# Mutating a minibinder against a bacterial M67 family peptidase

The target, a bacterial M67 family peptidase: MLRMTRELYDELTAHARTAYPRECCGVLVGTASEVKVVERVVRTENRNTERAGDRYEISPADLNRIDKEARAEGLDVLGFYHSHPDHADRPSRFDRERGQPWYSYLIVSVRGGRVESARSWCFEEPDEPFAEEALEIA

The starting binder, 66 residues long: NRIEVNILRIFERGNYIFIRLEGKGHTYQGYAKVPDLDDPEDRRKLEEQIREVIEEFREILEREEQ

Structure prediction before any mutation:
């Protein structure tokens, strides 16, 4: 389960709206025990690499910096968010190929400049497809 | 001649060990399954998996060089 406040959800969906019609992305930071509780949303630059054969794309220095800052505050990177302009809030093949186990992948559908929906996804085994993760906004 | 790759962090989440690497100003993250501590071969397999992650990153970096 991925849990966040309405305020944090509004922050990341505002990012998705502002970036439309481009994809946006960012990092979810917080605490994880039985439930992943988001405490910060960190926007990042979208490093879209549409080239065929691009197999290894992790946010370069951004991920490392955000991880260091989070750990200094006693927090962890929980996962990532990105937007799908004019497409559903479901992972693409590209999303699955870049995915790593355990992390939450929050996908925001933006159609015509409006946030339509959002779903969170994760997998536990490398050969499994993404499974929907419960998303709770309070 | 060889591109230097450094291990920035090894950490555990769920059933996985994550390995974060750095080389030539880039970062990369790979993962391996947490070993069964009761299986004496799992430590060797983990070491091999870590090597494979490092080599994957090195190959990526080599492709980006002229």
């Amino acid at each position: 389960m991925l849990r966040m406040t309405r305020e944090l959800y509004d922050e990341l969906t505002a990012h998705a709206r502002t970036a439309y019609p481009r994809e946006c992305c960012g990092v979810l930071v917080g605490t994880a025990s039985e439930v992943k509780v988001v405490e910060r949303v960190v926007r990042t630059e979208n490093r879209n690499t549409e080239r065929a054969g691009d197999r290894y794309e992790i946010s370069p220095a951004d991920l490392n910096r955000i991880d260091k800052e989070a750990r200094a505050e006693g927090l962890d990177v929980l996962g990532f968010y990105h937007s799908h302009p004019d497409h559903a809030d479901r992972p693409s093949r590209f999303d699955r190929e870049r995915g790593q186990p355990w992390y939450s992948y929050l996908i925001v559908s933006v159609r015509g400049g409006r946030v339509e929906s959002a779903r969170s996804w994760c997998f536990e085994e490398p050969d499994e497809p993404f499974a929907e993760e419960a998303l709770e906004i309070a | 001649n060889r591109i230097e790759v450094n291990i920035l962090r090894i950490f555990e989440r769920g059933n996985y060990i994550f390995i974060r690497l750095e080389g030539k100003g880039h970062t990369y993250q790979g993962y391996a399954k947490v070993p069964d501590l009761d299986d004496p071969e799992d430590r060797r397999k983990l070491e091999e998996q870590i090597r494979e992650v490092i080599e994957e990153f090195r190959e990526i970096l080599e492709r980006e060089e002229q």

One side of the target site is helical, presenting Pro60, Ala61, Leu63 and Asn64, then the charged Asp67, Lys68 and Arg71. A strand supplies Asp76 and Val77, and loops supply Tyr56, the run Gln100, Pro101, Trp102 and Tyr103, and an acidic patch of Glu124 and Glu125 beside Pro126. The binder meets this surface mainly through three β-strands.

All structures here are computed, and every binding outcome is a prediction from a modelled interface rather than a measurement. Each mutant is built on and compared with the parent sequence, meaning the best binder up to that point, and its mutations are carried forward only if it does better.

## 1. Phe11Ile

With Phe11Ile, the binder is predicted to bind more weakly than the parent sequence. Phe11, on the binder's first strand, only grazes target Tyr103, yet the mutant cannot be placed reliably on the target. So faint a contact does not explain the loss.

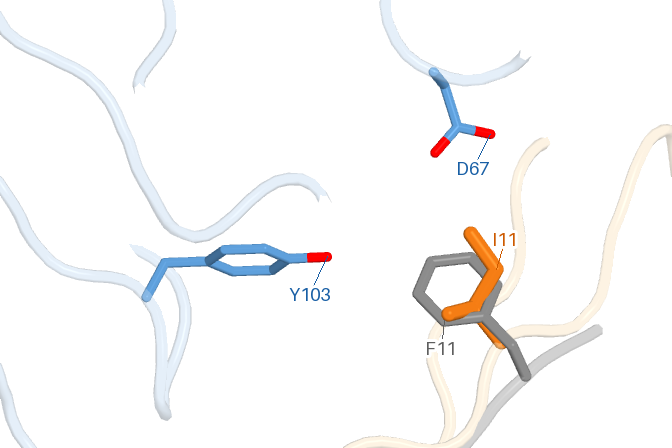
Phe11Ile, with the old side chain in gray, the new one in orange, and target Asp67 and Tyr103 in blue. In every panel, a dashed line is a polar contact in that particular model; a bond that most other predictions lack is treated as absent in the text.

## 2. Arg13Lys + Thr27Ser + Glu64Leu

Predicted binding under Arg13Lys + Thr27Ser + Glu64Leu is improved. On the first strand, Lys13 keeps arginine's salt bridge to target Asp76 and its contact with Trp102, while adding a hydrogen bond to the Val77 backbone and contact with Tyr103. Binder Ser27 rests against target Pro60 as threonine did, and position 64 in the binder's helix has no lasting target contact either way.

The slimmer lysine may fit this niche better, but no mutant isolates it. All three mutations enter the parent sequence.

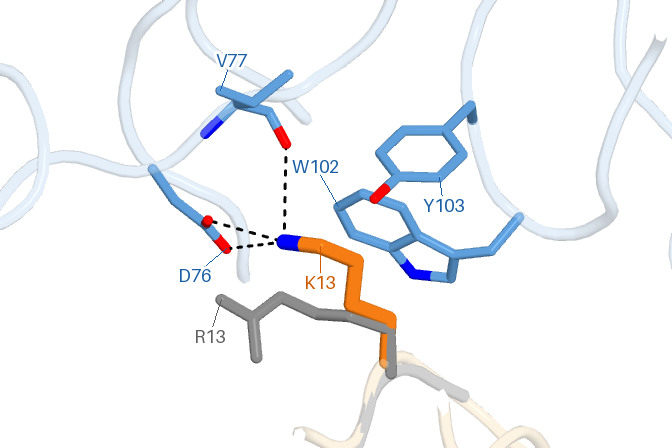
Arg13Lys with target Asp76, Val77, Trp102 and Tyr103.

## 3. Phe11Ile + Gly14Pro + Tyr16Phe

The computed effect of Phe11Ile + Gly14Pro + Tyr16Phe on binding is strongly detrimental. Tyr16, on the second strand, lies against target Pro101, Glu124 and Pro126 and hydrogen-bonds to the Glu124 backbone. Phenylalanine lacks its hydroxyl, and proline restricts a binder loop near target Trp102. No dependable complex emerges, so the loss cannot be divided among the mutations.

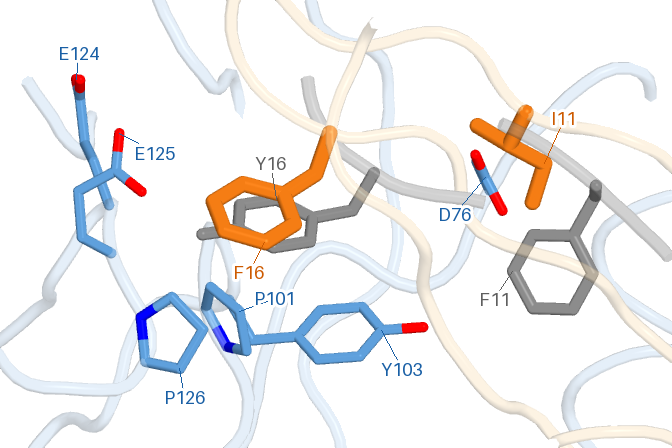
Tyr16Phe and Phe11Ile with target Asp76, Pro101, Tyr103, Glu124, Glu125 and Pro126.

## 4. Asn15Arg + Gln29Met + Tyr31Glu

The Asn15Arg + Gln29Met + Tyr31Glu mutant is expected to bind far more weakly than the parent sequence. Binder Asn15 only brushes target Glu124, but the third strand is closely engaged: Gln29 hydrogen-bonds to target Gln100 and Tyr103, and Tyr31 covers target Gln100 and Pro101. Losing both the amide and the ring may undo this patch, though the mutant's placement is too uncertain to tell.

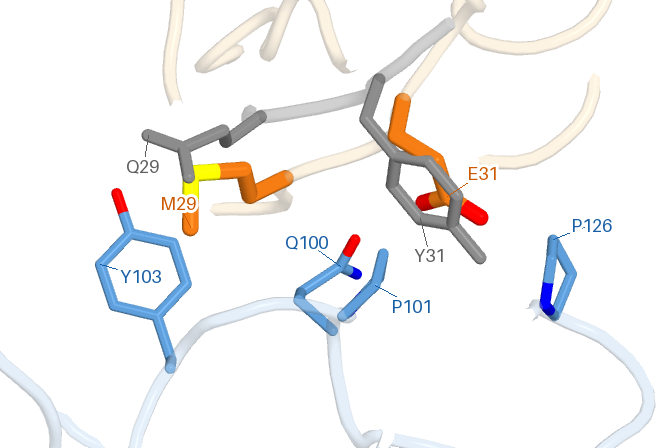
Gln29Met and Tyr31Glu with target Gln100, Pro101, Tyr103 and Pro126.

## 5. Gln29Met

Modelled binding under Gln29Met alone is severely impaired. Methionine keeps the backbone hydrogen bond to target Gln100, but merely touches Gln100 and Tyr103 where the amide formed hydrogen bonds. Binder Lys13 also loses its bond to target Val77, and Phe18 its contact with target Gln100, although Arg20 now reaches target Leu63. In these surroundings, similar size apparently cannot replace polar bonding.

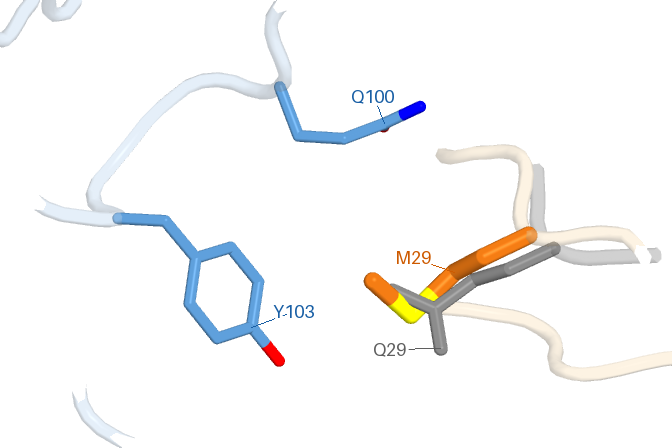
Gln29Met with target Gln100 and Tyr103.

## 6. Tyr31Asn

The predicted effect of Tyr31Asn on binding is detrimental. Tyrosine spans target Gln100 and Pro101, whereas the shorter asparagine reaches only Pro101. Aromatic rings sit well against proline, and the smaller, more polar side chain probably covers too little of this loop.

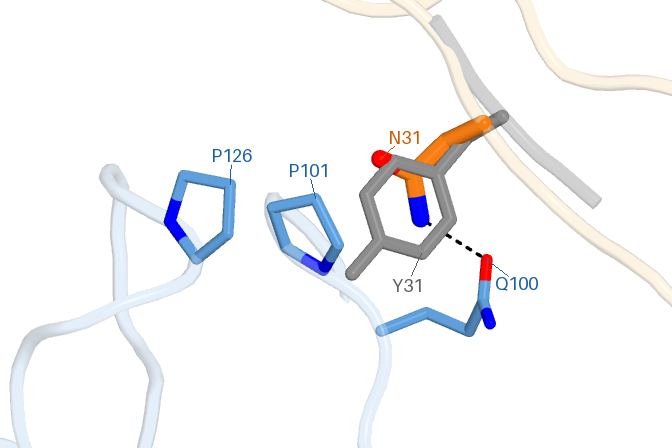
Tyr31Asn with target Gln100, Pro101 and Pro126.

## 7. Tyr16Val + Arg20Ile + Gln29Met

With Tyr16Val + Arg20Ile + Gln29Met, the binder is predicted to bind about as strongly as the parent sequence. Val16 retains only target Pro101, and Ile20 gives up the salt bridge to target Asp67 and lies against Pro60 and Asn64. The binder shifts, however: Met29 now meets target Tyr56, Pro60, Leu63 and Gln100, with a backbone hydrogen bond to Tyr56, and binder Ser27 bonds to the backbone of target Ala61.

These gains seem to offset the losses, a reminder that a mutation's cost depends on its neighbours. The parent sequence stays unchanged.

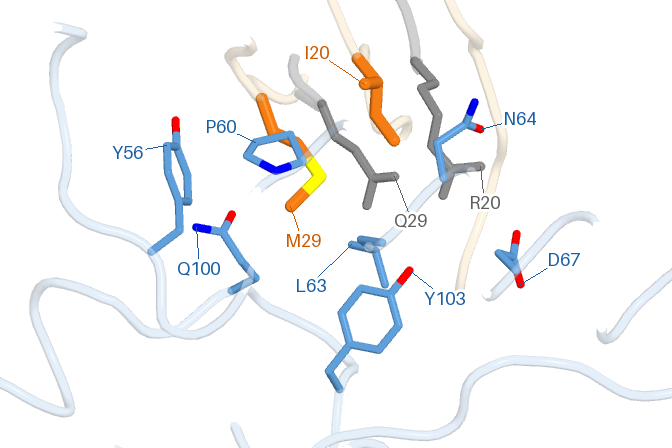
Gln29Met and Arg20Ile with target Tyr56, Pro60, Leu63, Asn64, Asp67, Gln100 and Tyr103.

## 8. Lys13Arg + Ile17Tyr + Arg20Pro

Computed binding under Lys13Arg + Ile17Tyr + Arg20Pro is impaired. Arg13 still pairs with target Asp76 but loses Val77 and Tyr103, while binder position 17 makes no steady contact before or after. Pro20 abandons target Asn64 and the Asp67 salt bridge and, lacking a backbone NH, may also disturb the second strand. Any of these changes could contribute.

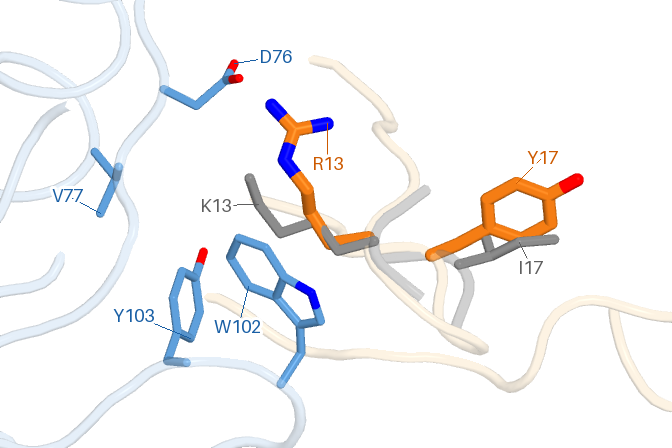
Lys13Arg and Ile17Tyr with target Asp76, Val77, Trp102 and Tyr103.

## 9. Arg9Gly

The modelled effect of Arg9Gly on binding is strongly favorable. Arg9, on the first strand, forms a salt bridge with target Asp67 but also presses against the similarly charged Arg71. Glycine hardly reaches the target, and the binder settles into a new position. Its Leu8 gains contact with target Ala61 and a backbone hydrogen bond to Lys68, and its Phe11 meets target Asn64. In exchange, binder Tyr16 and Phe18 lose target Pro126 and Pro101, respectively.

Removing bulk and charge repulsion probably lets the strand fit the target helix better, outweighing the lost salt bridge. Gly9 joins the parent sequence.

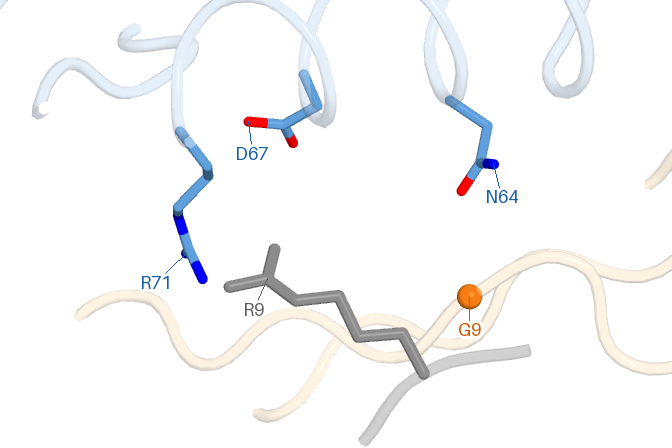
Arg9Gly with target Asn64, Asp67 and Arg71.

## 10. Gln29Met

The Gln29Met mutant is expected to bind far more weakly than the new parent sequence. In the shifted complex, binder Gln29 touches target Pro60 and hydrogen-bonds to Gln100 through both backbone and side chain. Methionine yields no trustworthy bound arrangement, suggesting that the amide still matters.

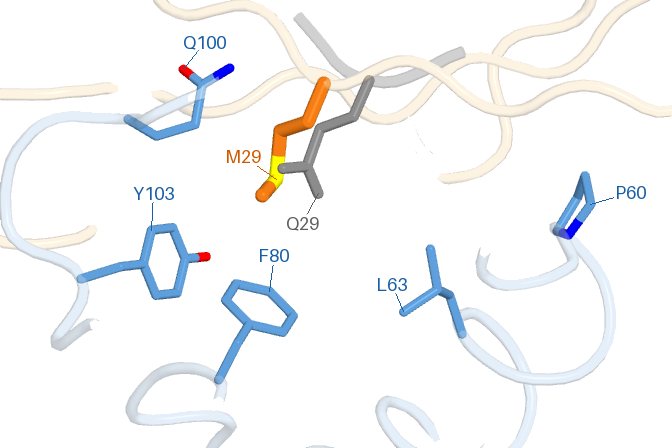
Gln29Met with target Pro60, Leu63, Phe80, Gln100 and Tyr103.

## 11. Phe11Ile + Tyr16Phe + Gln29Met

Predicted binding under Phe11Ile + Tyr16Phe + Gln29Met is greatly impaired. In the parent, Phe11 now lies across target Asn64, Asp67, Lys68 and Arg71, so all three mutations alter engaged residues. The mutant cannot be positioned with confidence. Gln29Met does as much alone, leaving the share of the other two unknown.

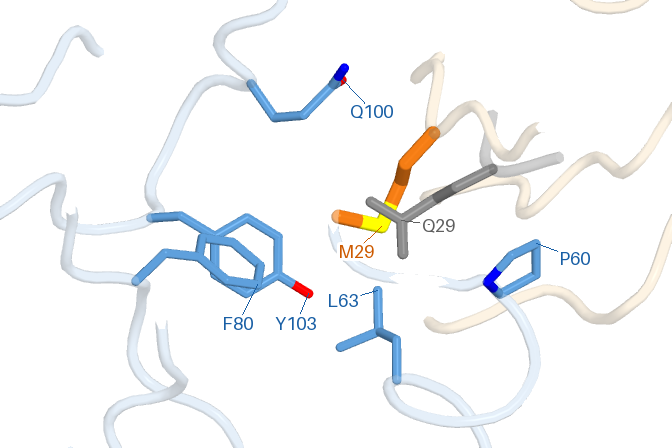
The Gln29Met mutation with target Pro60, Leu63, Phe80, Gln100 and Tyr103.

## 12. Tyr16Phe + Arg20Ile + Ile60Lys

The computed effect of Tyr16Phe + Arg20Ile + Ile60Lys on binding is detrimental. Phe16 gains target Trp102 but loses the hydrogen bond to the Glu124 backbone. Ile20 touches target Pro60 and Asn64 but cannot replace arginine's bonds to Asp67 and Tyr103. In the binder's helix, Lys60 drops a contact with target Ala52.

Binder Asn15 and Gln29 also lose hydrogen bonds, to target Glu124 and Gln100 respectively. The new nonpolar contacts apparently fail to repay the polar losses.

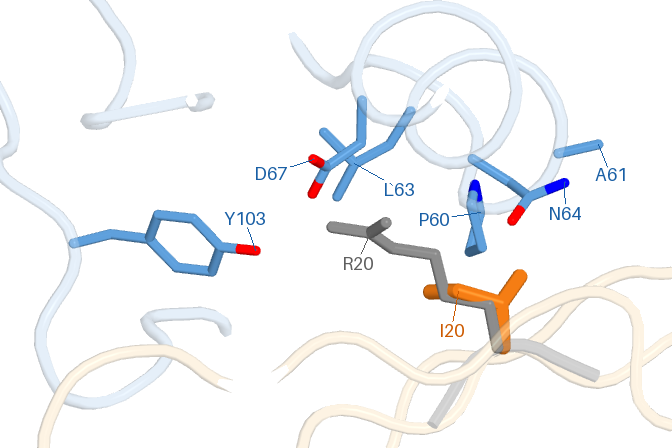
Arg20Ile with target Pro60, Ala61, Leu63, Asn64, Asp67 and Tyr103.

## 13. Gly14Pro

With Gly14Pro, the binder is predicted to bind more weakly than the parent sequence. Proline makes fuller contact with target Trp102 than glycine does, but neighbouring binder Lys13 loses a salt bridge to target Asp67. Glycine permits backbone angles that proline cannot adopt, and the loop may need them to position the lysine.

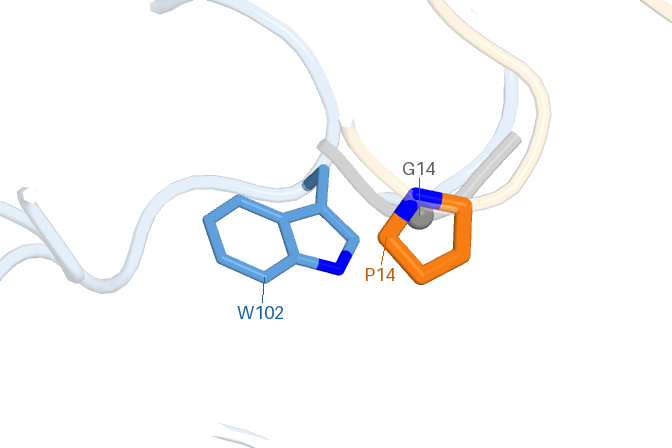
Gly14Pro with target Trp102.

## 14. Phe11Ile

Modelled binding under Phe11Ile is impaired in this parent sequence too. Isoleucine keeps target Asp67 and Arg71 but no longer reaches Asn64 or Lys68, and a new hydrogen bond from binder Arg20 to target Asn64 does not compensate. The broad ring probably covers the helix better than a short, branched side chain.

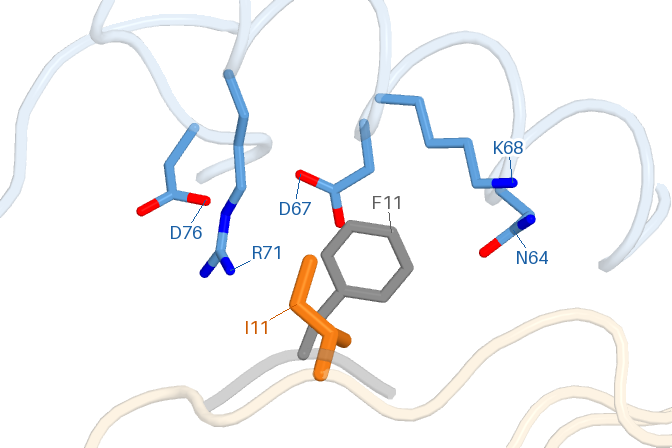
Phe11Ile with target Asn64, Asp67, Lys68, Arg71 and Asp76.

## 15. Phe11Ile + Gly14Pro + Gln29Met

The predicted effect of Phe11Ile + Gly14Pro + Gln29Met on binding is severely detrimental. There is no reliable complex from which to read new contacts. Each mutation is unfavorable alone in this parent, and combining them brings no rescue.

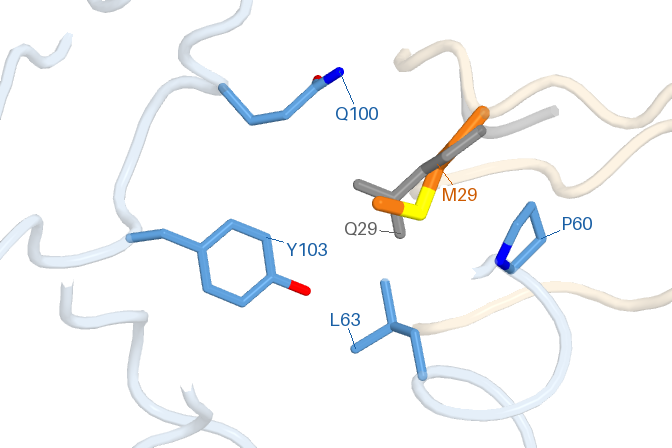
Gln29Met with target Pro60, Leu63, Gln100 and Tyr103.

## 16. Phe11Trp + Phe18Leu + Lys33Thr

The Phe11Trp + Phe18Leu + Lys33Thr mutant is expected to bind much more weakly than the parent sequence. Tryptophan enlarges the ring facing the target helix, leucine removes the ring touching target Tyr103, and threonine cannot keep the third strand's salt bridge to target Glu125. Each is a plausible cost, but the bound arrangement is uncertain and none is tested alone.

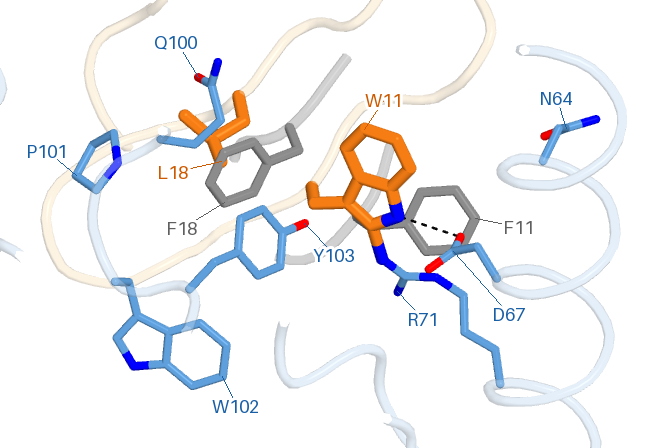
Phe11Trp and Phe18Leu with target Asn64, Asp67, Arg71 and Gln100 through Tyr103.

## 17. Phe11His + Glu12Arg + Phe18Met

Computed binding under Phe11His + Glu12Arg + Phe18Met is impaired. His11 hydrogen-bonds to target Asn64 and Arg71 but retains close packing only with Asp67. Arg12 loses the backbone hydrogen bond to target Arg71 and brings a positive charge near it. Met18 still meets target Tyr103, while binder Lys13 loses its salt bridge to target Asp76. Histidine's new bonds seem insufficient to cover these losses.

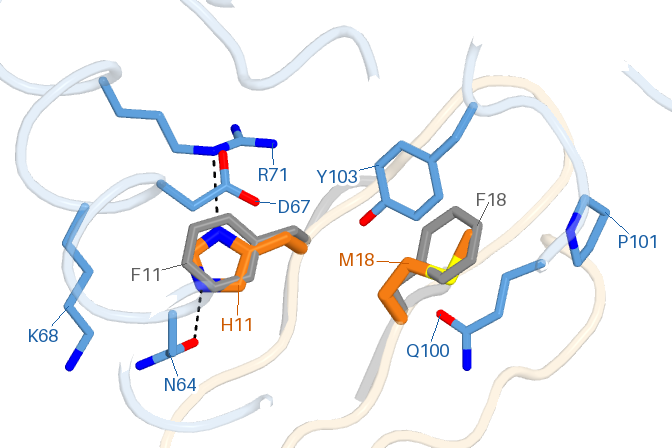
Phe11His and Phe18Met with target Asn64, Asp67, Lys68, Arg71, Gln100, Pro101 and Tyr103.

## 18. Phe11Ile + Tyr16Phe + Tyr28Gly

The modelled effect of Phe11Ile + Tyr16Phe + Tyr28Gly on binding is strongly detrimental. Ile11 holds only target Arg71, and binder Leu8 loses its backbone bond to target Lys68. Phe16 adds packing against target Glu124 and Pro126, but both it and binder Asn15 lose their hydrogen bonds to Glu124. Binder Tyr28 only skims target Tyr56 and Pro60, so any cost of glycine there may come from loosening the third strand.

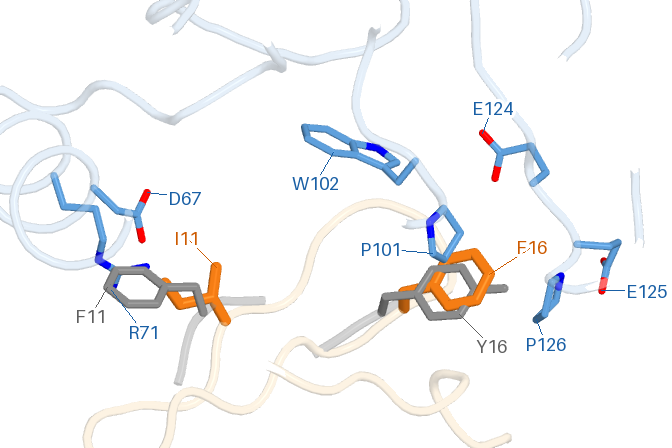
Tyr16Phe and Phe11Ile with target Asp67, Arg71, Pro101, Trp102 and Glu124 through Pro126.

## 19. Arg20Met + Ser27Asn + Lys33Arg

With Arg20Met + Ser27Asn + Lys33Arg, the binder is predicted to bind far more weakly than the parent sequence. Met20 stays against target Leu63 and Asn64 but loses the Asp67 salt bridge and Tyr103 hydrogen bond. Asn27 loses serine's bond to the backbone of target Ala61, whereas Arg33 preserves the pairing with target Glu125. Binder Leu8, Glu12 and Gln29 also lose contacts along the target helix, suggesting a wider loosening that cannot be assigned to one mutation.

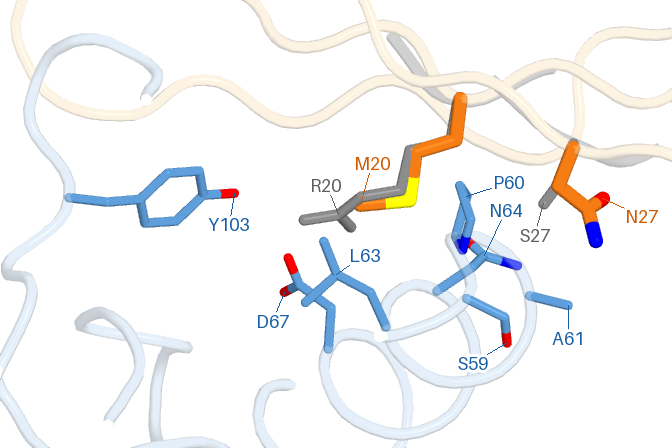
Arg20Met and Ser27Asn with target Ser59, Pro60, Ala61, Leu63, Asn64, Asp67 and Tyr103.

## What the target wants from a binder

The best design carries Arg9Gly + Arg13Lys + Thr27Ser + Glu64Leu. Its interface is modelled with confidence, and it is predicted to bind far better than the starting binder.

Its sequence: NRIEVNILGIFEKGNYIFIRLEGKGHSYQGYAKVPDLDDPEDRRKLEEQIREVIEEFREILERLEQ

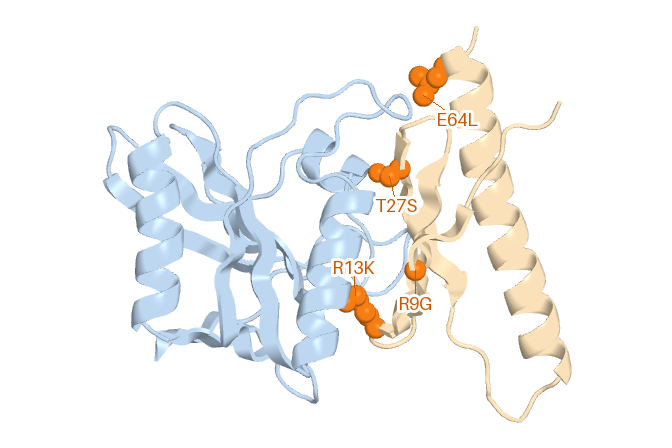
The whole final complex, with the target in pale blue, the binder in pale orange, and side chains that differ from the start as orange spheres.

Along the target helix, the predictions favor glycine over arginine at binder position 9, with Leu8 and Glu12 making backbone hydrogen bonds to target Lys68 and Arg71. Position 11 does best with phenylalanine: isoleucine fares worse alone, and histidine and tryptophan fare worse in combinations. Binder Arg20 supplies both a long side chain and a charge for target Asp67, and Ser27 offers a small polar group to the backbone of target Ala61, although neither position is varied alone.

Toward the target's strand and loops, the predictions favor the Gln29 amide for target Gln100, the Tyr31 ring over target Gln100 and Pro101, and a flexible Gly14. Combined mutants also support Lys13 between target Asp67 and Asp76, the Tyr16 hydroxyl at the backbone of target Glu124, Phe18 against target Tyr103, and a positive residue at position 33 for target Glu125.

The predictions disfavor a bulky positive side chain beside target Arg71, proline in the binder's loop at position 14, and trading polar bonds for nonpolar bulk. Methionine at binder position 29 is the clearest example of that trade, breaking even only when accompanied by other mutations and a shift of the binder.